Antibody Fv design against a Streptomyces DNA-binding protein

Target, a DNA-binding protein from Streptomyces: MSARLLSIPAVAAALDVNRRTVYRFIAAGELPVVDLRTGVGRSRVRVPAAGLEEFITGRSVTVSRPRC

Starting Fv, numbered sequentially along each chain: VH: QVQLVQSGAEVKKPGSSVKVSCKASGGSIRNLLISWVRQAPGQGLEWMGWIYPLLGAENYAQKFQGRVIITADESSNTAYMELNSLKSEDTAVYYCAKGEVTVPRKRTYRIEGIFGIWGQGTMVTVSS VL: DIVLTQTPLSLPVSLGDQASISCRSSQSILYSNGNTSLHWYLQKPGQSPKLLIYKVSNRASGVPDRFSGSGSGTDFTLKISRVEAEDLGVYFCSQLTSDLRVTFGAGTKLELK

Modelled complex:
Amino acid sequence: MSARLLSIPAVAAALDVNRRTVYRFIAAGELPVVDLRTGVGRSRVRVPAAGLEEFITGRSVTVSRPRC
Amino acid sequence: QVQLVQSGAEVKKPGSSVKVSCKASGGSIRNLLISWVRQAPGQGLEWMGWIYPLLGAENYAQKFQGRVIITADESSNTAYMELNSLKSEDTAVYYCAKGEVTVPRKRTYRIEGIFGIWGQGTMVTVSS
Amino acid sequence: DIVLTQTPLSLPVSLGDQASISCRSSQSILYSNGNTSLHWYLQKPGQSPKLLIYKVSNRASGVPDRFSGSGSGTDFTLKISRVEAEDLGVYFCSQLTSDLRVTFGAGTKLELK
């Protein structure tokens, strides 16, 4: 899987939750983020696609490992 | 402490591919951001892309999107850069370099774009 | 992509001279949080590049204090207060964009008159 850096709206859509919930997961350390360093606040981060997949599998009966 | 040692020089024909290796020591490649930079003879530096295996993340310069594949193999502690459909303009020295990543808070990664450790370079010559 | 324009492309000097090298970006790289990812490298003949200055003005480990960096927005300068023989080579500036891509200036060759 090609690694991608997902926007917060894209993550919210993939999880079927609002953006506020995604930010809560980030604040709790449940989703990893890359800091883009170009703005203020939460719009300045991206979620690695592999990190989102790890998050999803950690909340299901099927265990998956980050990429490779 | 970390050191990067690259594979030897290569001579290639137009239309072929090349895969240059970058073996890390003094640290696990999983925890390293590895960038690839090339330099044509007498020319400047041209960034190609980076890989950061810890996050499963990679990025490419727009010019090379679709032609370059950057990978990392944790078992051999080696990063690779593969450039396809070679032309004479691809004749260059290819460097790997370790990029700085800081972690200002838990699971927040800041890619700094600072390259403090470089491999020795690999000359790739593309000629008919 | 952001273009970095270095001037001059060639800078002939005598040992002991002060040298000044300019790097200009095609658009401001001063971000709203105050960050500027502008860095300088020296490549000596036959060698890999070596980091000199990071984030505009911070000297890398082992870099003598005769090297200093300054600037903001679009205009950045590297100064060498007294050029020594080991300072000869090609100087490159670089930057990191908000989409995490790197570009380099074309280089400035510091050479003896």

All structures and binding changes described here are computational predictions, not measurements.

Trial 1. Variant VH G56Y/R110N is predicted to be a severely compromised binder. In the starting design, VH R110 in CDR-H3 forms a salt bridge with target D35 and packs against target R37, while VH G56 in CDR-H2 only grazes target A50. The variant cannot be placed reliably. Losing the charge that pairs with D35 is a plausible cause, though the added tyrosine may contribute.

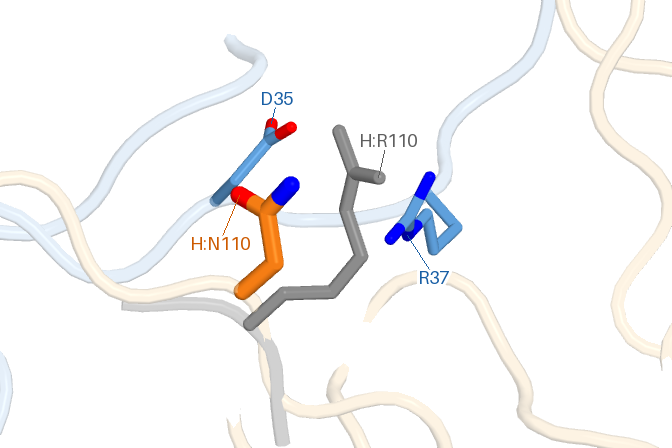
VH R110N beside target D35 and R37, with the old side chain gray, the new one orange and the target blue. These views use one predicted model apiece and draw its polar contacts as dashes; the description keeps to bonds found in a majority of the models.

Trial 2. VH R107G/VL R101L is a large predicted loss for binding. VH R107 hydrogen-bonds to the backbone of target G29 and E30, packs against P32, pairs its main chain with V33 and forms a salt bridge with E54. VL R101 has no lasting contact. No dependable binding mode remains, probably because glycine removes an anchoring side chain and loosens CDR-H3.

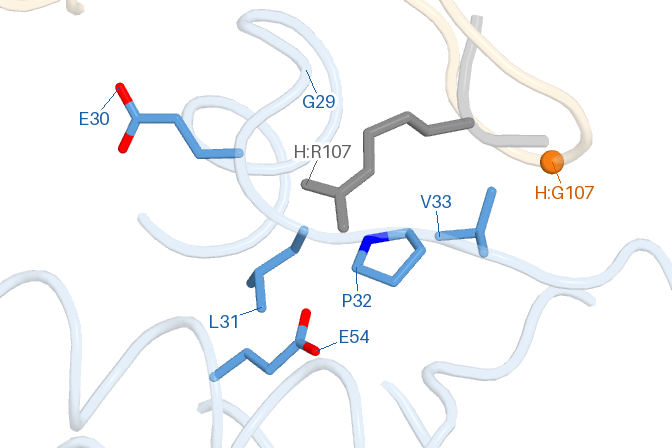
VH R107G with target G29 to V33 and E54.

Trial 3. In the presence of VH P53Q/R107G, predicted binding is greatly diminished. VH P53 in CDR-H2 has no regular target contact, and again the model settles on no arrangement. The recurrence with a different partner replacement points to the loss of VH R107.

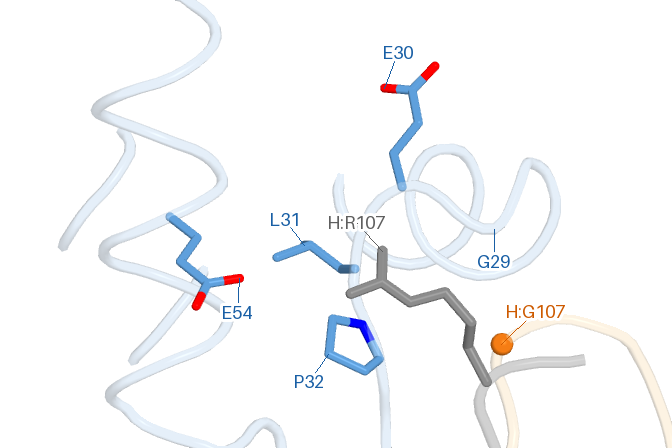
VH R107G with target G29 to P32 and E54.

Trial 4. Consider VH G56K/VL S98M, which leaves predicted binding about the same. VH K56 packs against target A50, and VL M98 in CDR-L3 lies against target T38 as the serine did. Meanwhile VH E112 loses its salt bridge with target R37, and VL K55 no longer sits near that like charge. These changes may offset one another, and the starting design remains the running best.

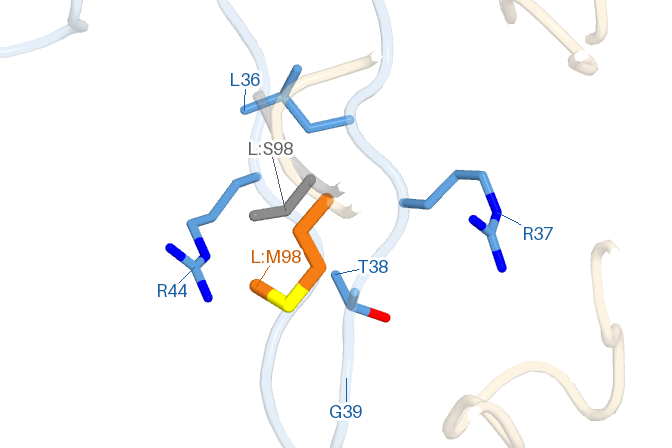
VL S98M with target L36 to G39 and R44.

Trial 5. With the running best as the baseline, VH E58D/F115Y raises predicted affinity. VH E58 hardly reaches target S2, whereas D58 hydrogen-bonds to it through both side chain and backbone. Position 115 in CDR-H3 makes no steady contact before or after. The shorter acid may fit the target's N-terminus better, though its share is not isolated. Both replacements are carried forward.

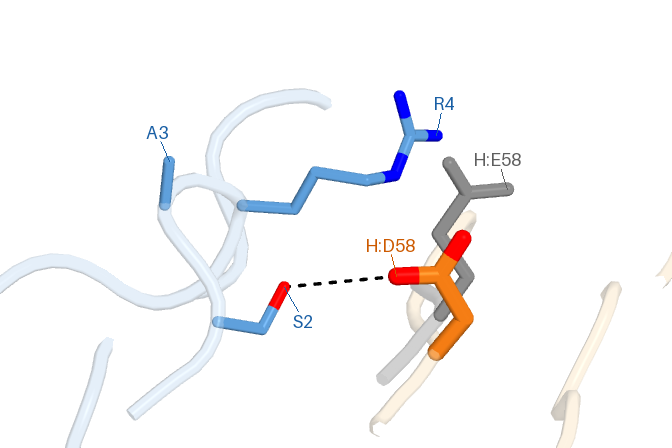
VH E58D with target S2, A3 and R4.

Trial 6. Variant VH A57L/VL N33D is modelled as an improved binder. VH A57 only brushes target R4 and L5, while leucine packs against both and against P48, a largely nonpolar patch. In CDR-L1, VL D33 forms a salt bridge with target R37, where asparagine had no stable contact. These gains appear to outweigh the lost hydrogen bonds from VH D58 to target S2 and the lost packing of VL D99 on target M1. This becomes the running best.

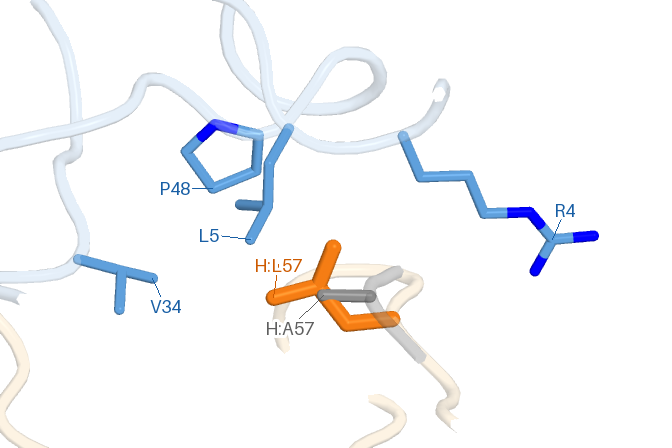
VH A57L with target R4, L5, V34 and P48.

Trial 7. VH G56Y/VL L100Y is a predicted loss for binding. VH Y56 packs on target A50. VL Y100 keeps the leucine's contact with target L36, reaches V34 and hydrogen-bonds to the D35 backbone. Other contacts also appear, but VH L57 leaves target P48 and VH E112 loses its salt bridge with target R37. The bulky rings may buy new contacts at the expense of better ones.

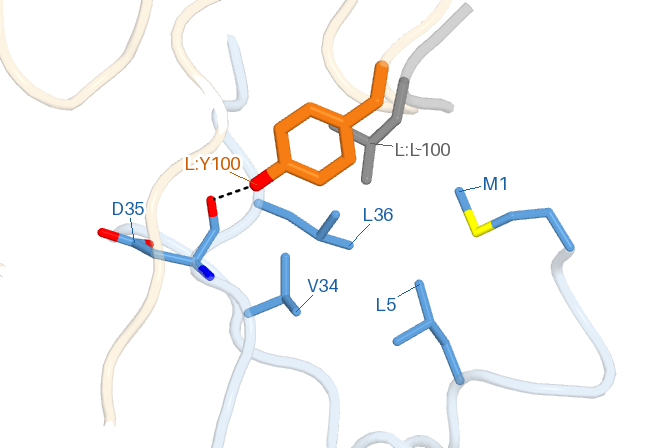
VL L100Y with target M1, L5 and V34 to L36.

Trial 8. With VH D58N/VL D33I present, modelled binding appears much diminished, and the complex has no well-defined structure. Both replacements remove a negative charge. VH D58 has no persistent contact in the running best, so the loss of the salt bridge between VL D33 and target R37 is the likelier explanation.

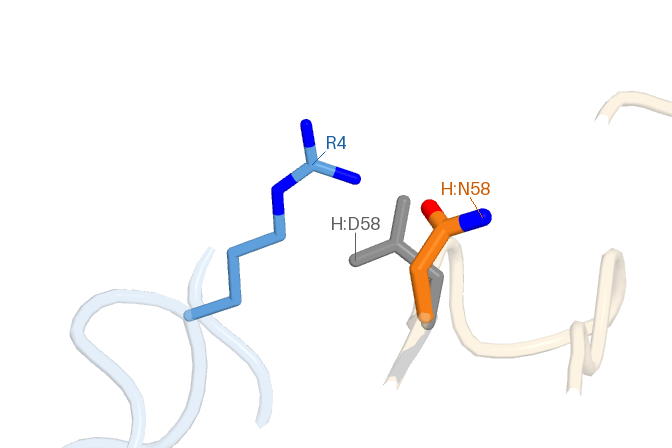
VH D58N near target R4, with the variant overlaid on the earlier pose.

Trial 9. Take VH Y109F/VL Y31M, which badly hurts predicted binding. In the running best, VH Y109 pairs its backbone with target V33 and D35, and VL Y31 packs against target R37. The variant docks differently, with VH F109 against target D35 and V45, and VL M31 just grazing target A28. Phenylalanine could make the same backbone bonds, so the contacts do not readily explain the move. Either the tyrosine hydroxyl or the VL ring may matter.

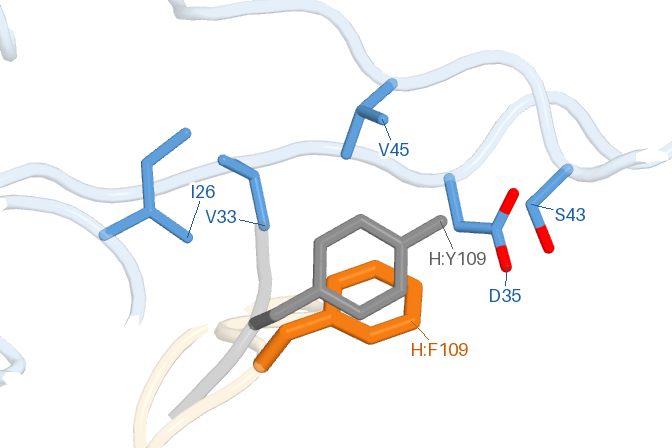
VH Y109F with target I26, V33, D35, S43 and V45, with the old binder overlaid on the variant's pose.

Trial 10. Relative to the running best, VH Y109L/VL S32T sharply lowers expected affinity. VH Y109 and VL S32 both hydrogen-bond to the target backbone, the former at V33 and D35 and the latter at R37. The variant yields no trustworthy placement. Branched side chains may disturb this close fit, but the two effects cannot be separated.

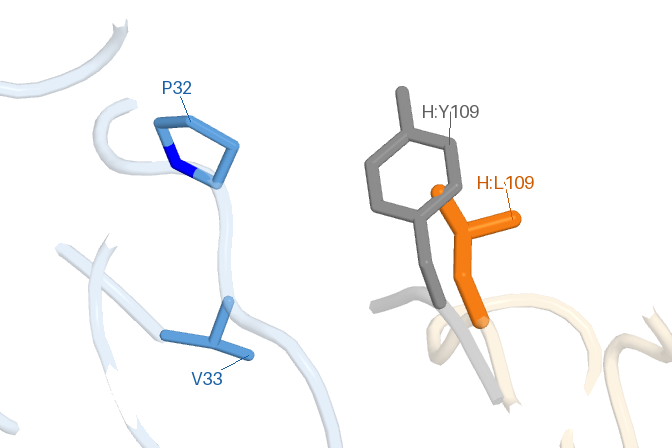
VH Y109L with target P32 and V33, with the variant overlaid on the earlier pose.

Trial 11. Variant VH R107V/VL K55R is computed to be a much weaker binder. VH V107 keeps the main-chain pairing with target V33 and packs on G29 and P32, but cannot make arginine's hydrogen bonds to the G29 and E30 backbone. In CDR-L2, VL R55 lacks the lysine's proximity to target R37, and VH G56 gains a hydrogen bond to target R4. Nonpolar packing at VH 107 seems a poor substitute for the guanidinium group.

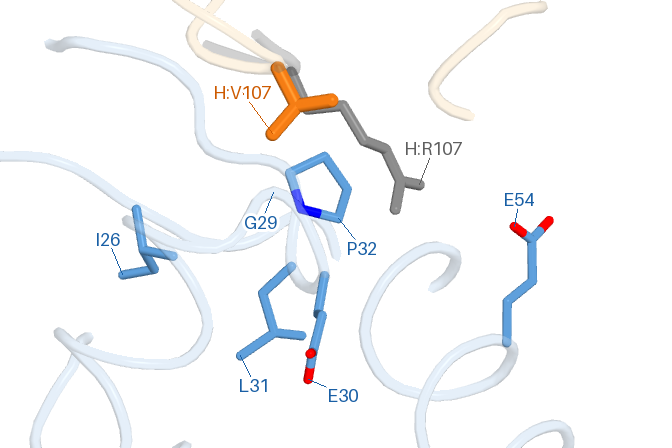
VH R107V with target I26, G29 to P32 and E54.

Trial 12. VH R110K/VL K55Q is predicted to be roughly binding-neutral. VH K110 packs against target D35 and R37 without the arginine's salt bridge to D35. VL Q55 has no steady contact and removes a positive charge near target R37. Relief of that repulsion may balance the lost salt bridge, or both may be minor. The running best is unchanged.

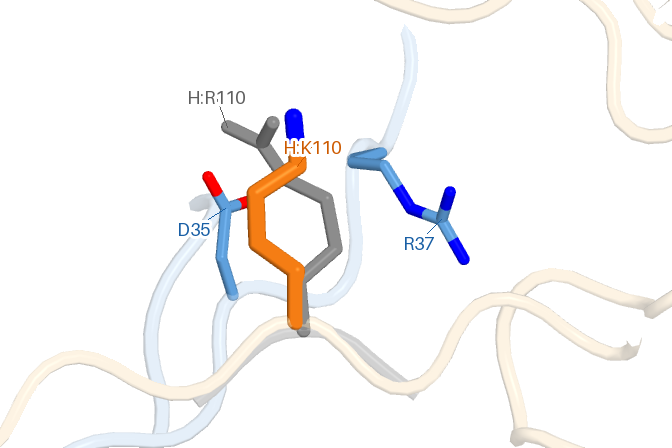
VH R110K with target D35 and R37.

Trial 13. In the presence of VH R110K/VL D33S, predicted binding falls steeply. The replaced residues form salt bridges with target D35 and R37 respectively, and the variant finds no reliable binding mode. Since VH K110 is tolerated in trial 12, suspicion falls on the loss of VL D33, although VL K55 also keeps its charge here.

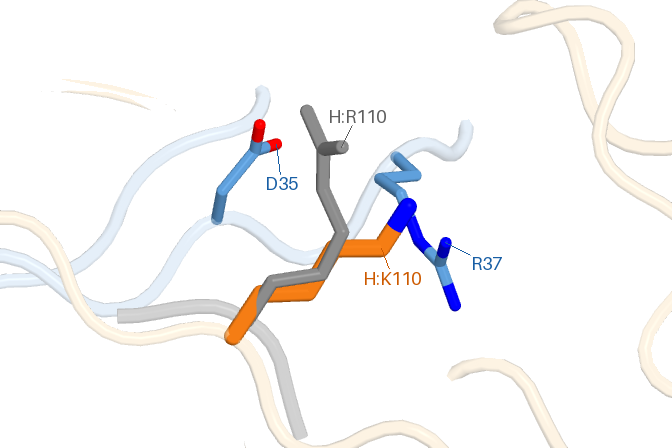
VH R110K with target D35 and R37, with the variant overlaid on the earlier pose.

Trial 14. Now consider VL D33R/N35R, which greatly weakens predicted binding. The salt bridge from VL D33 to target R37 disappears, and the Fv shifts on the target. Neither arginine finds a lasting contact, just as VL N35 had none. Positive charge in CDR-L1 probably repels R37.

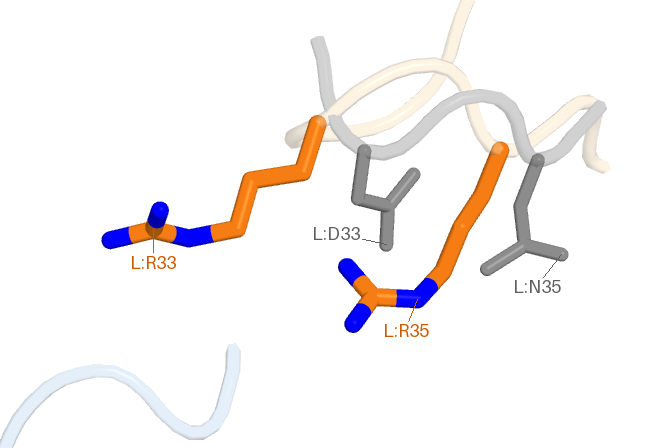
VL D33R/N35R, with the old binder overlaid on the variant's pose and no target residue near enough to draw.

Trial 15. Against the running best, VH R107S/T108M lowers predicted affinity. VH S107 retains a hydrogen bond to the target G29 backbone, packing on P32 and pairing with V33, but loses the bond to E30. VH M108 extends the threonine's contact with target V33 to D35, and VL S32 gains a backbone bond with target G39. Serine appears to reproduce only part of what arginine supplies.

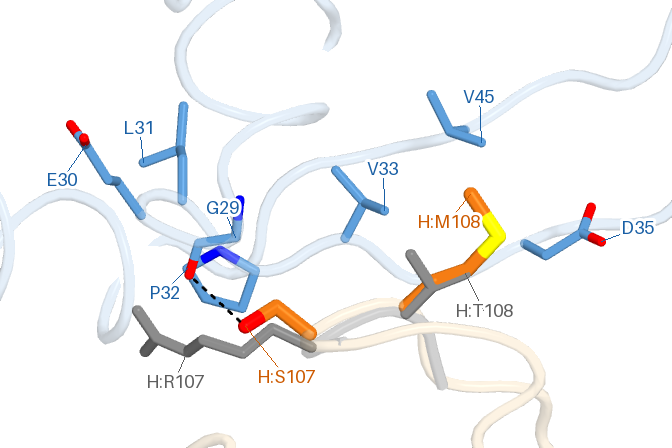
VH R107S/T108M with target G29 to V33, D35 and V45.

Trial 16. Variant VH N31K/K106R is predicted to be an improved binder. In CDR-H3, VH R106 keeps the lysine's packing on target G29 and adds a hydrogen bond to the backbone of A28, a helical residue just before the loop. VH 31 in CDR-H1 stays out of regular contact. The new bond is the likely source of the gain, though it is not isolated, and both replacements are kept.

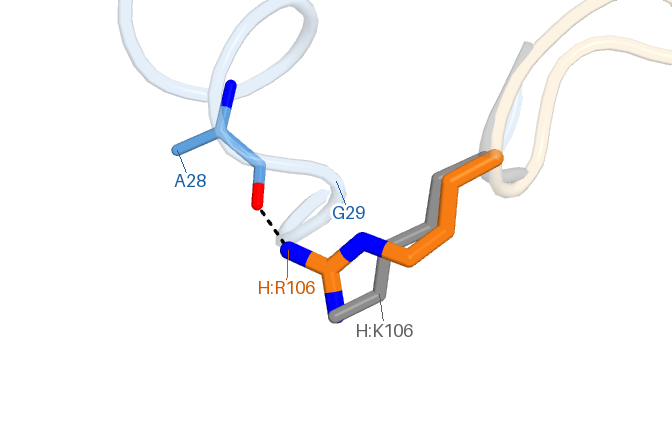
VH K106R with target A28 and G29.

The best design overall combines VH N31K/A57L/E58D/K106R/F115Y with VL N33D, and is predicted to bind far better than the start, through a confidently modelled interface.

Its sequence: VH: QVQLVQSGAEVKKPGSSVKVSCKASGGSIRKLLISWVRQAPGQGLEWMGWIYPLLGLDNYAQKFQGRVIITADESSNTAYMELNSLKSEDTAVYYCAKGEVTVPRRRTYRIEGIYGIWGQGTMVTVSS VL: DIVLTQTPLSLPVSLGDQASISCRSSQSILYSDGNTSLHWYLQKPGQSPKLLIYKVSNRASGVPDRFSGSGSGTDFTLKISRVEAEDLGVYFCSQLTSDLRVTFGAGTKLELK

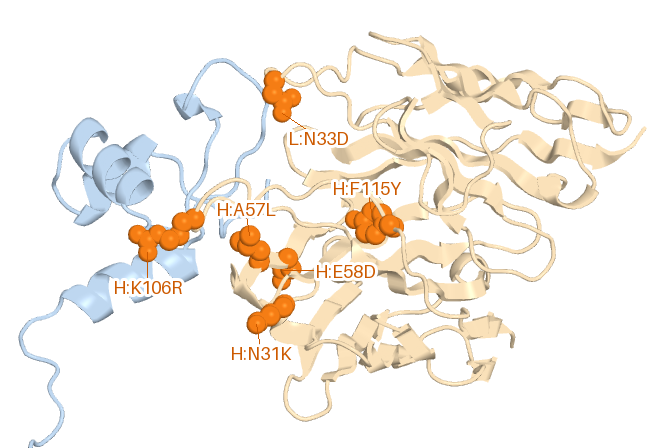
The final complex, with the target pale blue, the binder pale orange and side chains that differ from the start as orange spheres.

The predictions favor a CDR-H3 that follows the target from A28 to R37. Arginines at VH 106 and 107 donate hydrogen bonds to the backbone of target A28 to E30, and R107 also reaches E54. VH R107 and Y109 pair their main chains with target V33 and D35, and VH 110 suits a long basic side chain beside D35. Target R37 favors acidic neighbors, VH E112 and VL D33, together with the ring of VL Y31, although D33 packs against it without a salt bridge in the final model. Leucines at VH 55 and 57 cover the patch around target P48, and VL L100 covers target L36.

The predictions disfavor shorter side chains at VH 107 and neutral or basic ones at VL 33. Replacing VH Y109, or introducing tyrosines at VH 56 and VL 100, also fares poorly. Because every trial pairs its replacements, these single-position preferences remain inferences.